The target is a bacterial HD domain-containing protein.

Target sequence: MSSMVDEIRDELLSLIPELAEIKDEALRDGVVDCFTIALDEGGYKPEDMDRMPFTLQIENCPVSLLEHIKGVLATSLAIARTMETVYGPRVSIDRDALIAGALLHDVGKLIEYAEEEGEFIASDTGMLVRHNIIGAQIAREAGLPIEVSHIIAYHSIDVEITRRTIEAYIVHISDFINSEVFK

Starting minibinder sequence: MTEKEFKTLSLFLENMIMADIAADGDEELAEELKEAAEEIYEENPDDPEAMKEFQKKLLEVAMEILAR

The two are predicted to dock like this:
Amino acid sequence: MSSMVDEIRDELLSLIPELAEIKDEALRDGVVDCFTIALDEGGYKPEDMDRMPFTLQIENCPVSLLEHIKGVLATSLAIARTMETVYGPRVSIDRDALIAGALLHDVGKLIEYAEEEGEFIASDTGMLVRHNIIGAQIAREAGLPIEVSHIIAYHSIDVEITRRTIEAYIVHISDFINSEVFK
Amino acid sequence: MTEKEFKTLSLFLENMIMADIAADGDEELAEELKEAAEEIYEENPDDPEAMKEFQKKLLEVAMEILAR
């Protein structure tokens, strides 16, 4: 019998085949570790990501957390491809970091949200610390490079920030459009 | 606790976490950033804008590390 970590890894790879598009094996394993940590701390199974709302800000939210992270990734890759096509070598985008950041940008919601009596609400932790900060901390603890933690921390903003890496900008804009169209 | 005090506490806790992230393994830098966040919070326990301004500075530290 494989370990619980191996079972979670297999389920994540099945649910999110996009993980295989990360070429750096250590980074790919780190992303899986981030999801595993967040799922365990939140008390969720991987399949629960497809029944969780991507946001508590939308009543009867029509899009799951899993659908949302895949949408943000697909949008991010399309933007990155367009920018590289238009600007050529004047733009350099770290594809692995972009994929990792896009997949992980909302990972902190697995801790930010608790399920009580069939409803998702803010957890005790989520009342104090927002998901982007929670997720960035998880990425740091899992040993991911600062480039990925930066994408996660700055994809969602209550603070006006004038500067981000290009990957963080792409994920932020992709997250914005994949959120606002459902509000 | 007032709404401003709660928001300031929330941002302070976030900044303590962000200090570690921004320092990127430099424990001395992380401690300096945390001490700065603590000092600002102690002097401004009901001013979310003071904490937001410090969060912007943590971003600049992170960008400097990324640029090296």

All structures and binding outcomes here are computed predictions about the interface, and none has been checked by experiment.

Could you tell me whether mutating the binder's glutamate 14 to arginine is likely to hurt the interaction with the target?

Prediction: Yes, it is expected to hurt badly. In the starting design, which is the first reference, Glu14 on helix 1 lies against target Val129 and Ile133, forms a salt bridge with Arg130 and hydrogen-bonds to that residue's backbone. With Arg14, the binder cannot be placed reliably on the target, probably because one positive charge would now face another. The starting design is kept.

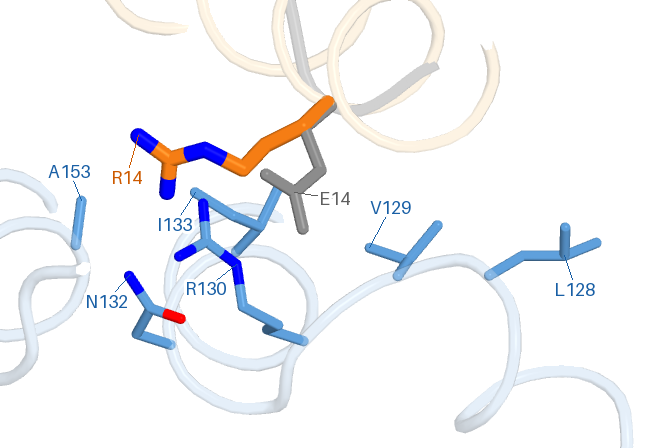
Binder glutamate 14 (old side chain, gray) to arginine (new, orange) is laid onto the earlier pose, with target residues including Val129, Arg130 and Ile133 in blue. In every panel, a dashed line is a polar contact in that particular model; the discussion ignores those that don't recur across predictions.

Should I prioritize methionine 18 to leucine, together with isoleucine 65 to threonine, when choosing which binders to make?

Prediction: Yes, prioritize the pair; predicted binding rises. On binder helix 1, Met18 touches target Ile133, Ala153 and Tyr154, whereas Leu18 reaches only Ile133. On helix 3, Thr65 rests against target Ile146 as isoleucine does. Binder Ile17 also loses target Val129, and binder Asp20 loses its backbone hydrogen bond to target Arg140. These contacts do not explain the gain, and neither mutation can be credited alone. Both enter the new reference.

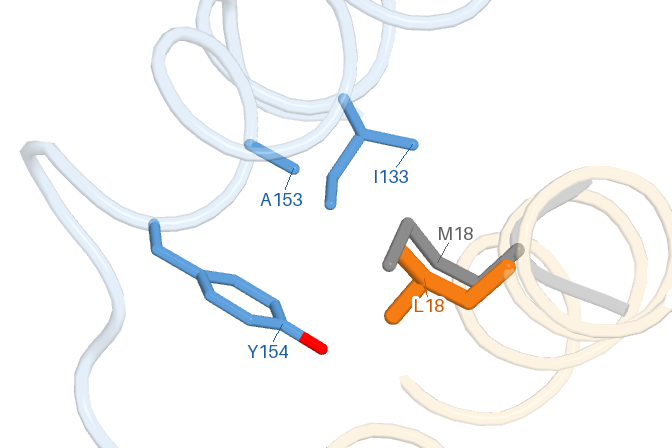
Binder methionine 18 to leucine is shown beside target Ile133, Ala153 and Tyr154.

Is the leucine 66 to asparagine variant a weaker or stronger partner for the target?

Prediction: Much weaker, as modelled. Near the end of binder helix 3, Leu66 nestles against target Ile146, Glu147 and His150. Asn66 makes no lasting contact, and other contacts shift, with binder Gln55 leaving target Val159 to hydrogen-bond with Arg130. A polar amide seems a poor substitute for leucine's nonpolar surface, and the reference stands.

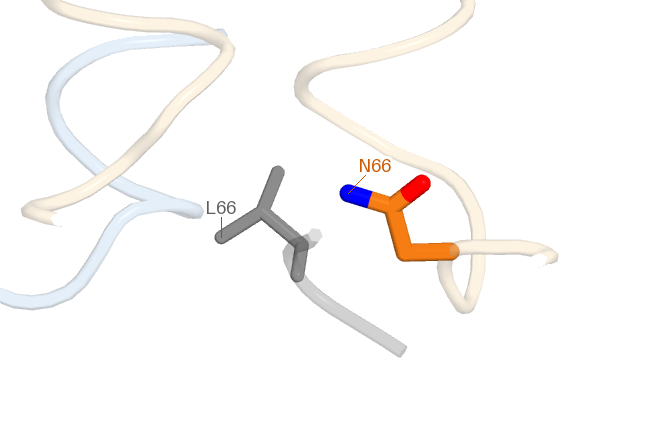
Binder leucine 66 to asparagine is shown with the old binder laid onto the new pose and no target residue near enough to draw.

Does glutamate 14 to aspartate, combined with aspartate 24 to glutamate, weaken binding?

Prediction: Yes, computed binding falls sharply, and no dependable bound arrangement emerges. In the reference, Glu14 engages target Arg130 and Ile133, while the loop residue Asp24 touches target Ile146. Both mutations preserve charge but alter reach. Aspartate may be too short to hold target Arg130, though this step cannot separate the two effects. Neither is kept.

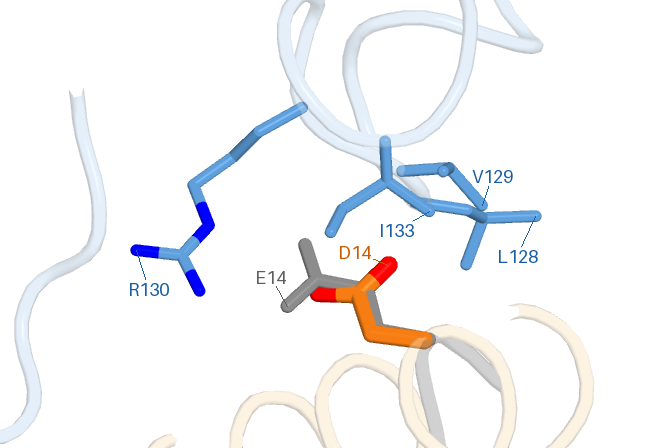
Binder glutamate 14 to aspartate is laid onto the earlier pose near target Leu128, Val129, Arg130 and Ile133.

Would the leucine 66 to histidine variant be preferred over the reference for engaging the target?

Prediction: No, the reference is predicted to bind far better and is retained. Binder His66 still meets target Ile146 but gives up leucine's contacts with Glu147 and His150. Binder Met63 picks up target His150, while binder Gln55 and Lys56 lose target Val159. The flat, polar ring probably fits this patch less well than a branched hydrocarbon.

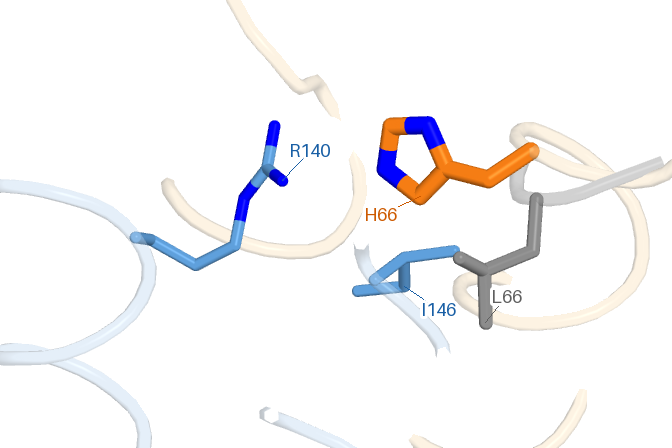
Binder leucine 66 to histidine is shown near target Arg140 and Ile146, with the old binder laid onto the new pose.

Should isoleucine 17 to serine be avoided?

Prediction: Yes, modelled binding drops steeply. Ile17, on binder helix 1, leans on target Ile133 and Gln137, and the serine variant finds no convincing position on the target. Small, polar serine presumably cannot cover the nonpolar surface that isoleucine buries. Ile17 stays.

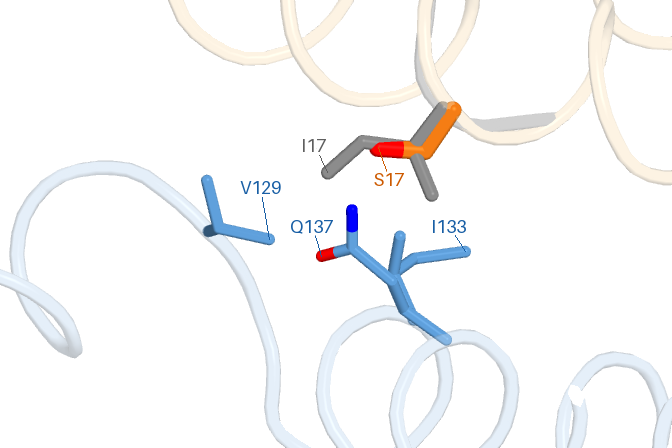
Binder isoleucine 17 to serine is laid onto the earlier pose beside target Val129, Ile133 and Gln137.

Could you let me know whether lysine 52 to phenylalanine is likely to hurt the interaction?

Prediction: Yes, the expected damage is large. Lys52, on binder helix 3, lies along target Val159, and with phenylalanine the binder's placement becomes uncertain. Target Val159 is flanked by acidic Asp158 and Glu160, so a flexible, positive side chain may suit this loop better than a rigid ring, although lysine shows no salt bridge there. The mutation is dropped.

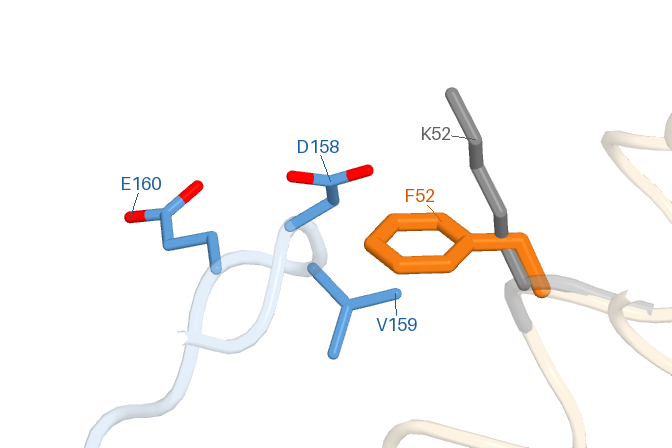
Binder lysine 52 to phenylalanine is laid onto the earlier pose beside target Asp158, Val159 and Glu160.

Should glycine 25 to alanine be a priority when I choose binders to make?

Prediction: There is no particular reason to favor it; predicted binding is about the same. Neither residue makes a persistent target contact from this binder loop, so the added methyl group probably has little to act on. The reference keeps glycine.

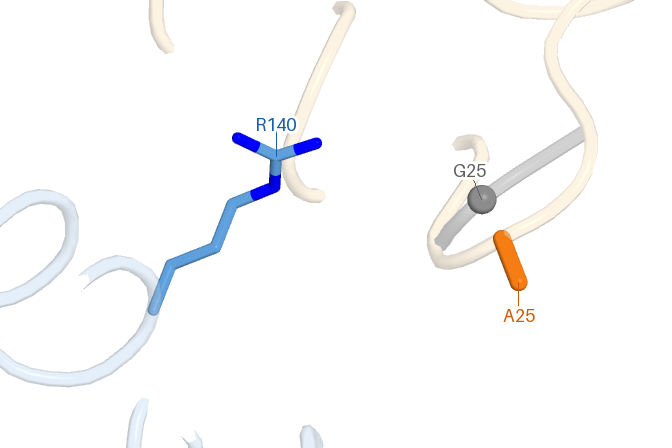
Binder glycine 25 to alanine is shown with target Arg140.

Does alanine 62 to glutamate make the binder a weaker or stronger partner?

Prediction: Much stronger, by the computed outcome. Ala62, on binder helix 3, has no sustained contact with the target. The longer Glu62 reaches target Ile146 and His150 and hydrogen-bonds to the histidine. It appears to put an idle position to work, with its methylene groups supplying packing and its carboxylate a polar partner for the ring. This variant becomes the reference.

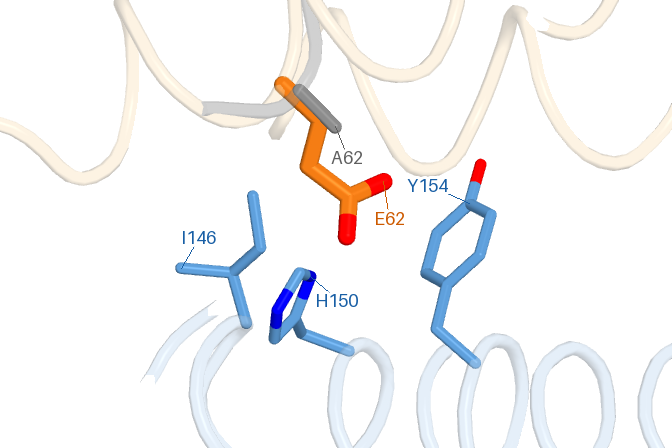
Binder alanine 62 to glutamate is shown among target Ile146, His150 and Tyr154.

Does leucine 59 to glutamate weaken binding?

Prediction: Yes, it is predicted to. Leu59, on binder helix 3, sits against target Tyr154 and Ile161. Glu59 keeps target Tyr154, trades Ile161 for Thr162, and hydrogen-bonds to Thr162 and the backbone of Arg163. Those bonds may not repay the cost of fitting a long, charged group into a partly nonpolar site. The reference is unchanged.

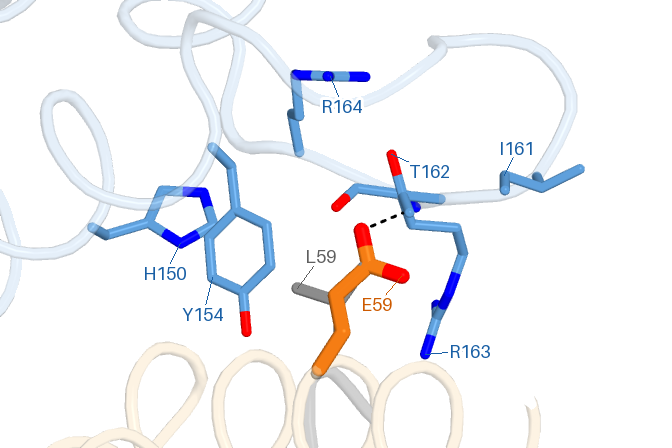
Binder leucine 59 to glutamate is shown with target Tyr154, Ile161, Thr162 and Arg163.

Would a variant with leucine 13 to arginine and leucine 66 to histidine be preferred over the reference?

Prediction: No, the reference is expected to bind far better. On binder helix 1, Leu13 rests on target Leu128, whereas Arg13 only grazes Leu128 and Val129. Binder His66 retains target Ile146 and Glu147 but loses His150. A new salt bridge from binder Arg68 to target Glu167 does not rescue the pair. Histidine also fares badly alone, so arginine's share of the loss is unknown. Neither mutation is carried forward.

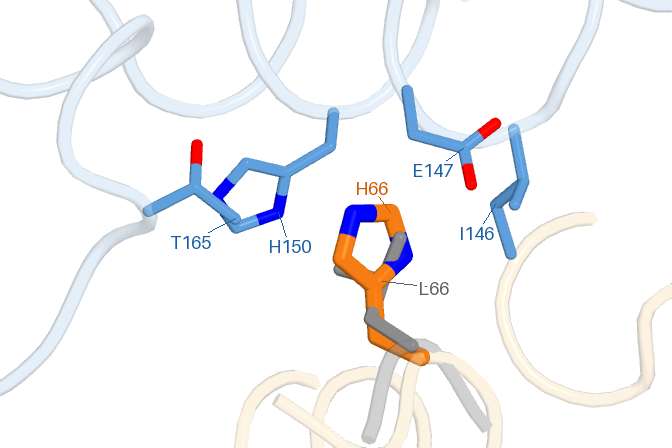
Binder leucine 66 to histidine is shown with target Ile146, Glu147, His150 and Thr165.

Should isoleucine 21 to leucine be avoided?

Prediction: Not necessarily; it is modelled as roughly neutral. From binder helix 1, either side chain fits against target Ala136 and Arg140, as seems reasonable for nonpolar residues of equal size. Binder Asp24 gains a salt bridge to target Arg140 without a clear overall benefit, and the reference keeps Ile21.

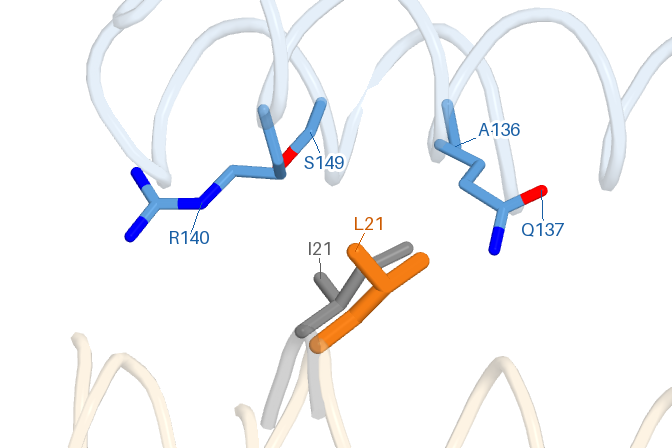
Binder isoleucine 21 to leucine is shown beside target Ala136, Gln137, Arg140 and Ser149.

Would you mind telling me whether leucine 11 to asparagine is likely to hurt the interaction?

Prediction: No, the computed interaction stays much the same. Leu11, on binder helix 1, merely brushes target Arg130, and Asn11 has no regular contact, so there is probably little to lose. The reference carries on with leucine.

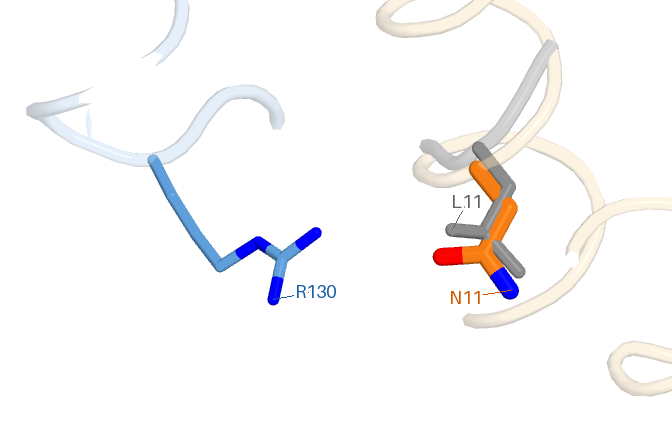
Binder leucine 11 to asparagine is shown near target Arg130.

Should I give priority to a binder with isoleucine 21 to glutamate?

Prediction: No, set it aside; predicted binding falls a long way. Binder Ile21 contacts target Ala136 and Arg140, but the glutamate variant yields no trustworthy complex. Although that arginine could in principle pair with an acid, the tolerance for leucine and the loss with glutamate suggest that this position needs nonpolar packing.

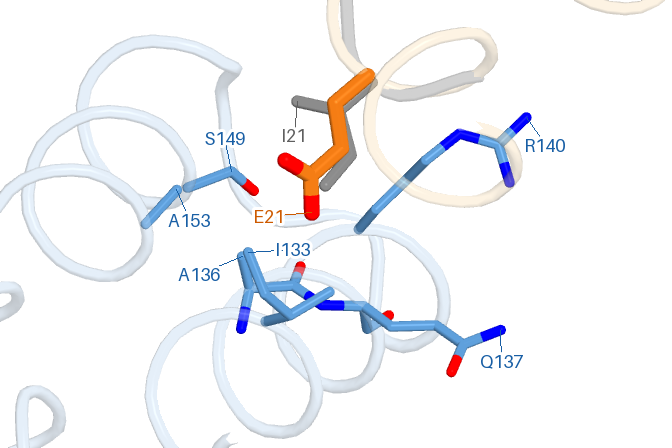
Binder isoleucine 21 to glutamate is laid onto the earlier pose near target Ile133, Ala136, Gln137 and Arg140.

With Glu62 now in the binder, is the leucine 66 to asparagine variant a weaker or stronger partner?

Prediction: Far weaker again, as modelled. In the reference, Leu66 still covers target Ile146, Glu147 and His150, and this time the asparagine variant has no well-defined binding position at all. Binder Glu62 shares part of that patch but apparently cannot stand in for the leucine, which stays.

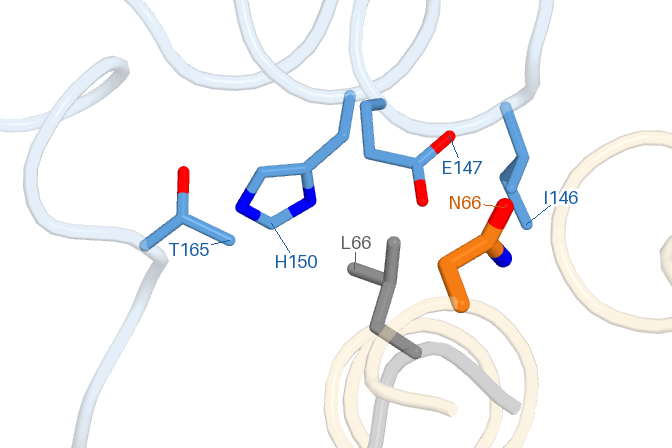
Binder leucine 66 to asparagine is laid onto the earlier pose beside target Ile146, Glu147, His150 and Thr165.

Do leucine 18 to methionine and leucine 59 to tyrosine together weaken binding?

Prediction: Yes, they are expected to, despite added contacts. Binder Met18 keeps target Ile133 and regains Tyr154. Binder Tyr59 keeps target Tyr154 and Ile161 and adds a hydrogen bond to the backbone of Arg163. Crowding around target Tyr154 is one possibility, but the contacts do not settle the cause, and this step isolates neither mutation. Both are left behind.

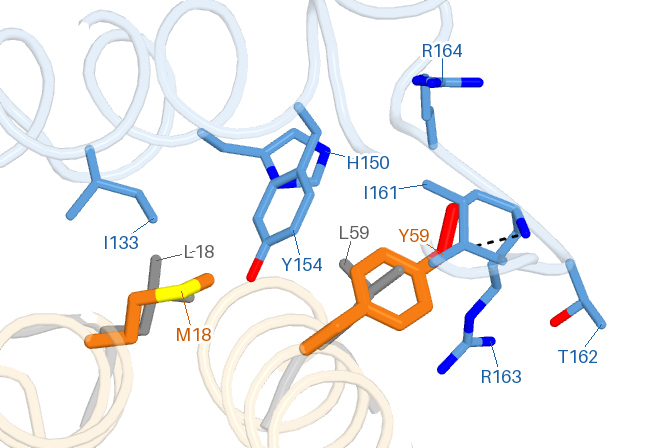
Binder leucine 59 to tyrosine and leucine 18 to methionine are shown with target Ile133, Tyr154, Ile161 and Arg163.

Would the alanine 22 to valine variant be chosen over the reference for engaging the target?

Prediction: No, the reference has better predicted binding and remains in place. Ala22, on binder helix 1, just skims target Ile146, while Val22 holds no stable contact. Binder Ile17 gains target Val129, and binder Thr65 loses target Ile146. Valine branches close to the backbone and is less comfortable in helices than alanine, so it may disturb how the binder sits.

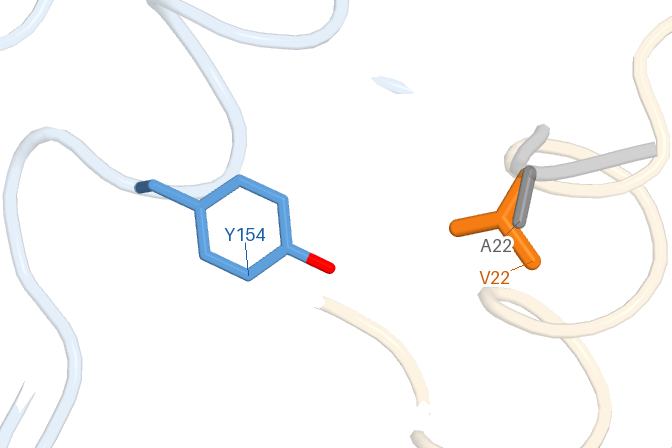
Binder alanine 22 to valine is shown with target Tyr154.

Should leucine 59 to alanine be avoided?

Prediction: No, it boosts computed binding and joins the reference. Although smaller than leucine, binder Ala59 still touches target Tyr154 and Ile161. Binder Asp24 also gains a salt bridge to target Arg140, though the same bridge accompanies the neutral step at binder position 21. A small side chain may let helix 3 settle more easily, which would fit the setbacks with glutamate and with the tyrosine-containing pair.

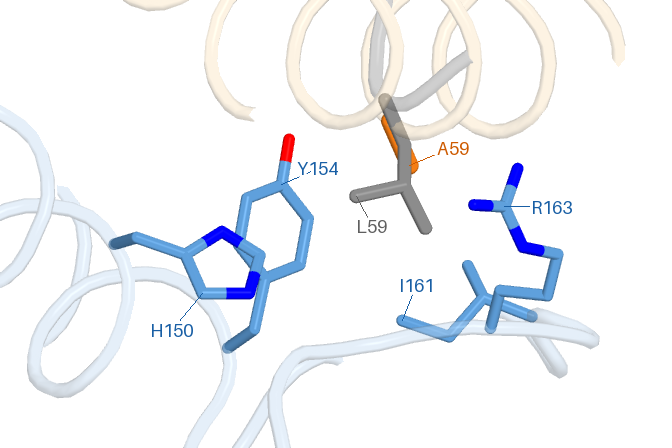
Binder leucine 59 to alanine is shown among target His150, Tyr154, Ile161 and Arg163.

Which design comes out best overall?

Prediction: The best combines methionine 18 to leucine, leucine 59 to alanine, alanine 62 to glutamate and isoleucine 65 to threonine. It is predicted to bind far better than the starting design, and its interface is modelled with confidence.

Final sequence: MTEKEFKTLSLFLENMILADIAADGDEELAEELKEAAEEIYEENPDDPEAMKEFQKKLAEVEMETLAR

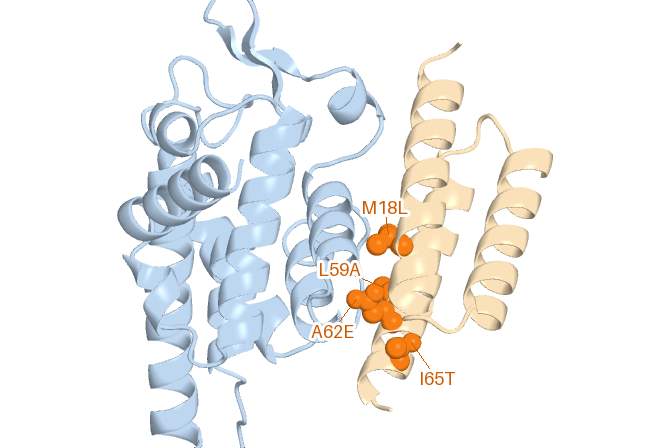
The whole final complex shows the target in pale blue and the binder in pale orange, with side chains that differ from the start as orange spheres.

What does this target want from a binder?

On binder helix 1, the predictions favor a charged anchor among nonpolar side chains. Glu14 pairs with target Arg130, while binder Phe6, Ser10 and Leu13 gather around target Leu128, the serine hydrogen-bonding to its backbone. Binder Ile17 and Leu18 cover target Ile133, and either isoleucine or leucine at binder position 21 suits target Ala136 and Arg140. In the following loop, binder Asp24 forms a salt bridge with that same arginine.

On binder helix 3, they favor lysine at 52 beside target Val159, a small alanine at 59 against target Tyr154 and Ile161, glutamate at 62 to hydrogen-bond with target His150, and leucine at 66 over target Ile146, Glu147 and His150. Elsewhere, binder positions 11 and 25 tolerate the mutations tried.

The predictions argue against reversing the charge at binder position 14, putting polar residues at 17, 21 or 66, and using valine at 22, phenylalanine at 52 or glutamate at 59. Arg13, Asp14, Glu24 and Tyr59 in the binder are suspect, but appear only in paired mutations. Extra hydrogen bonds are no guarantee: glutamate improves predicted binding where it adds contact from an unused position, yet lowers it where it replaces a nonpolar side chain already lying against the target.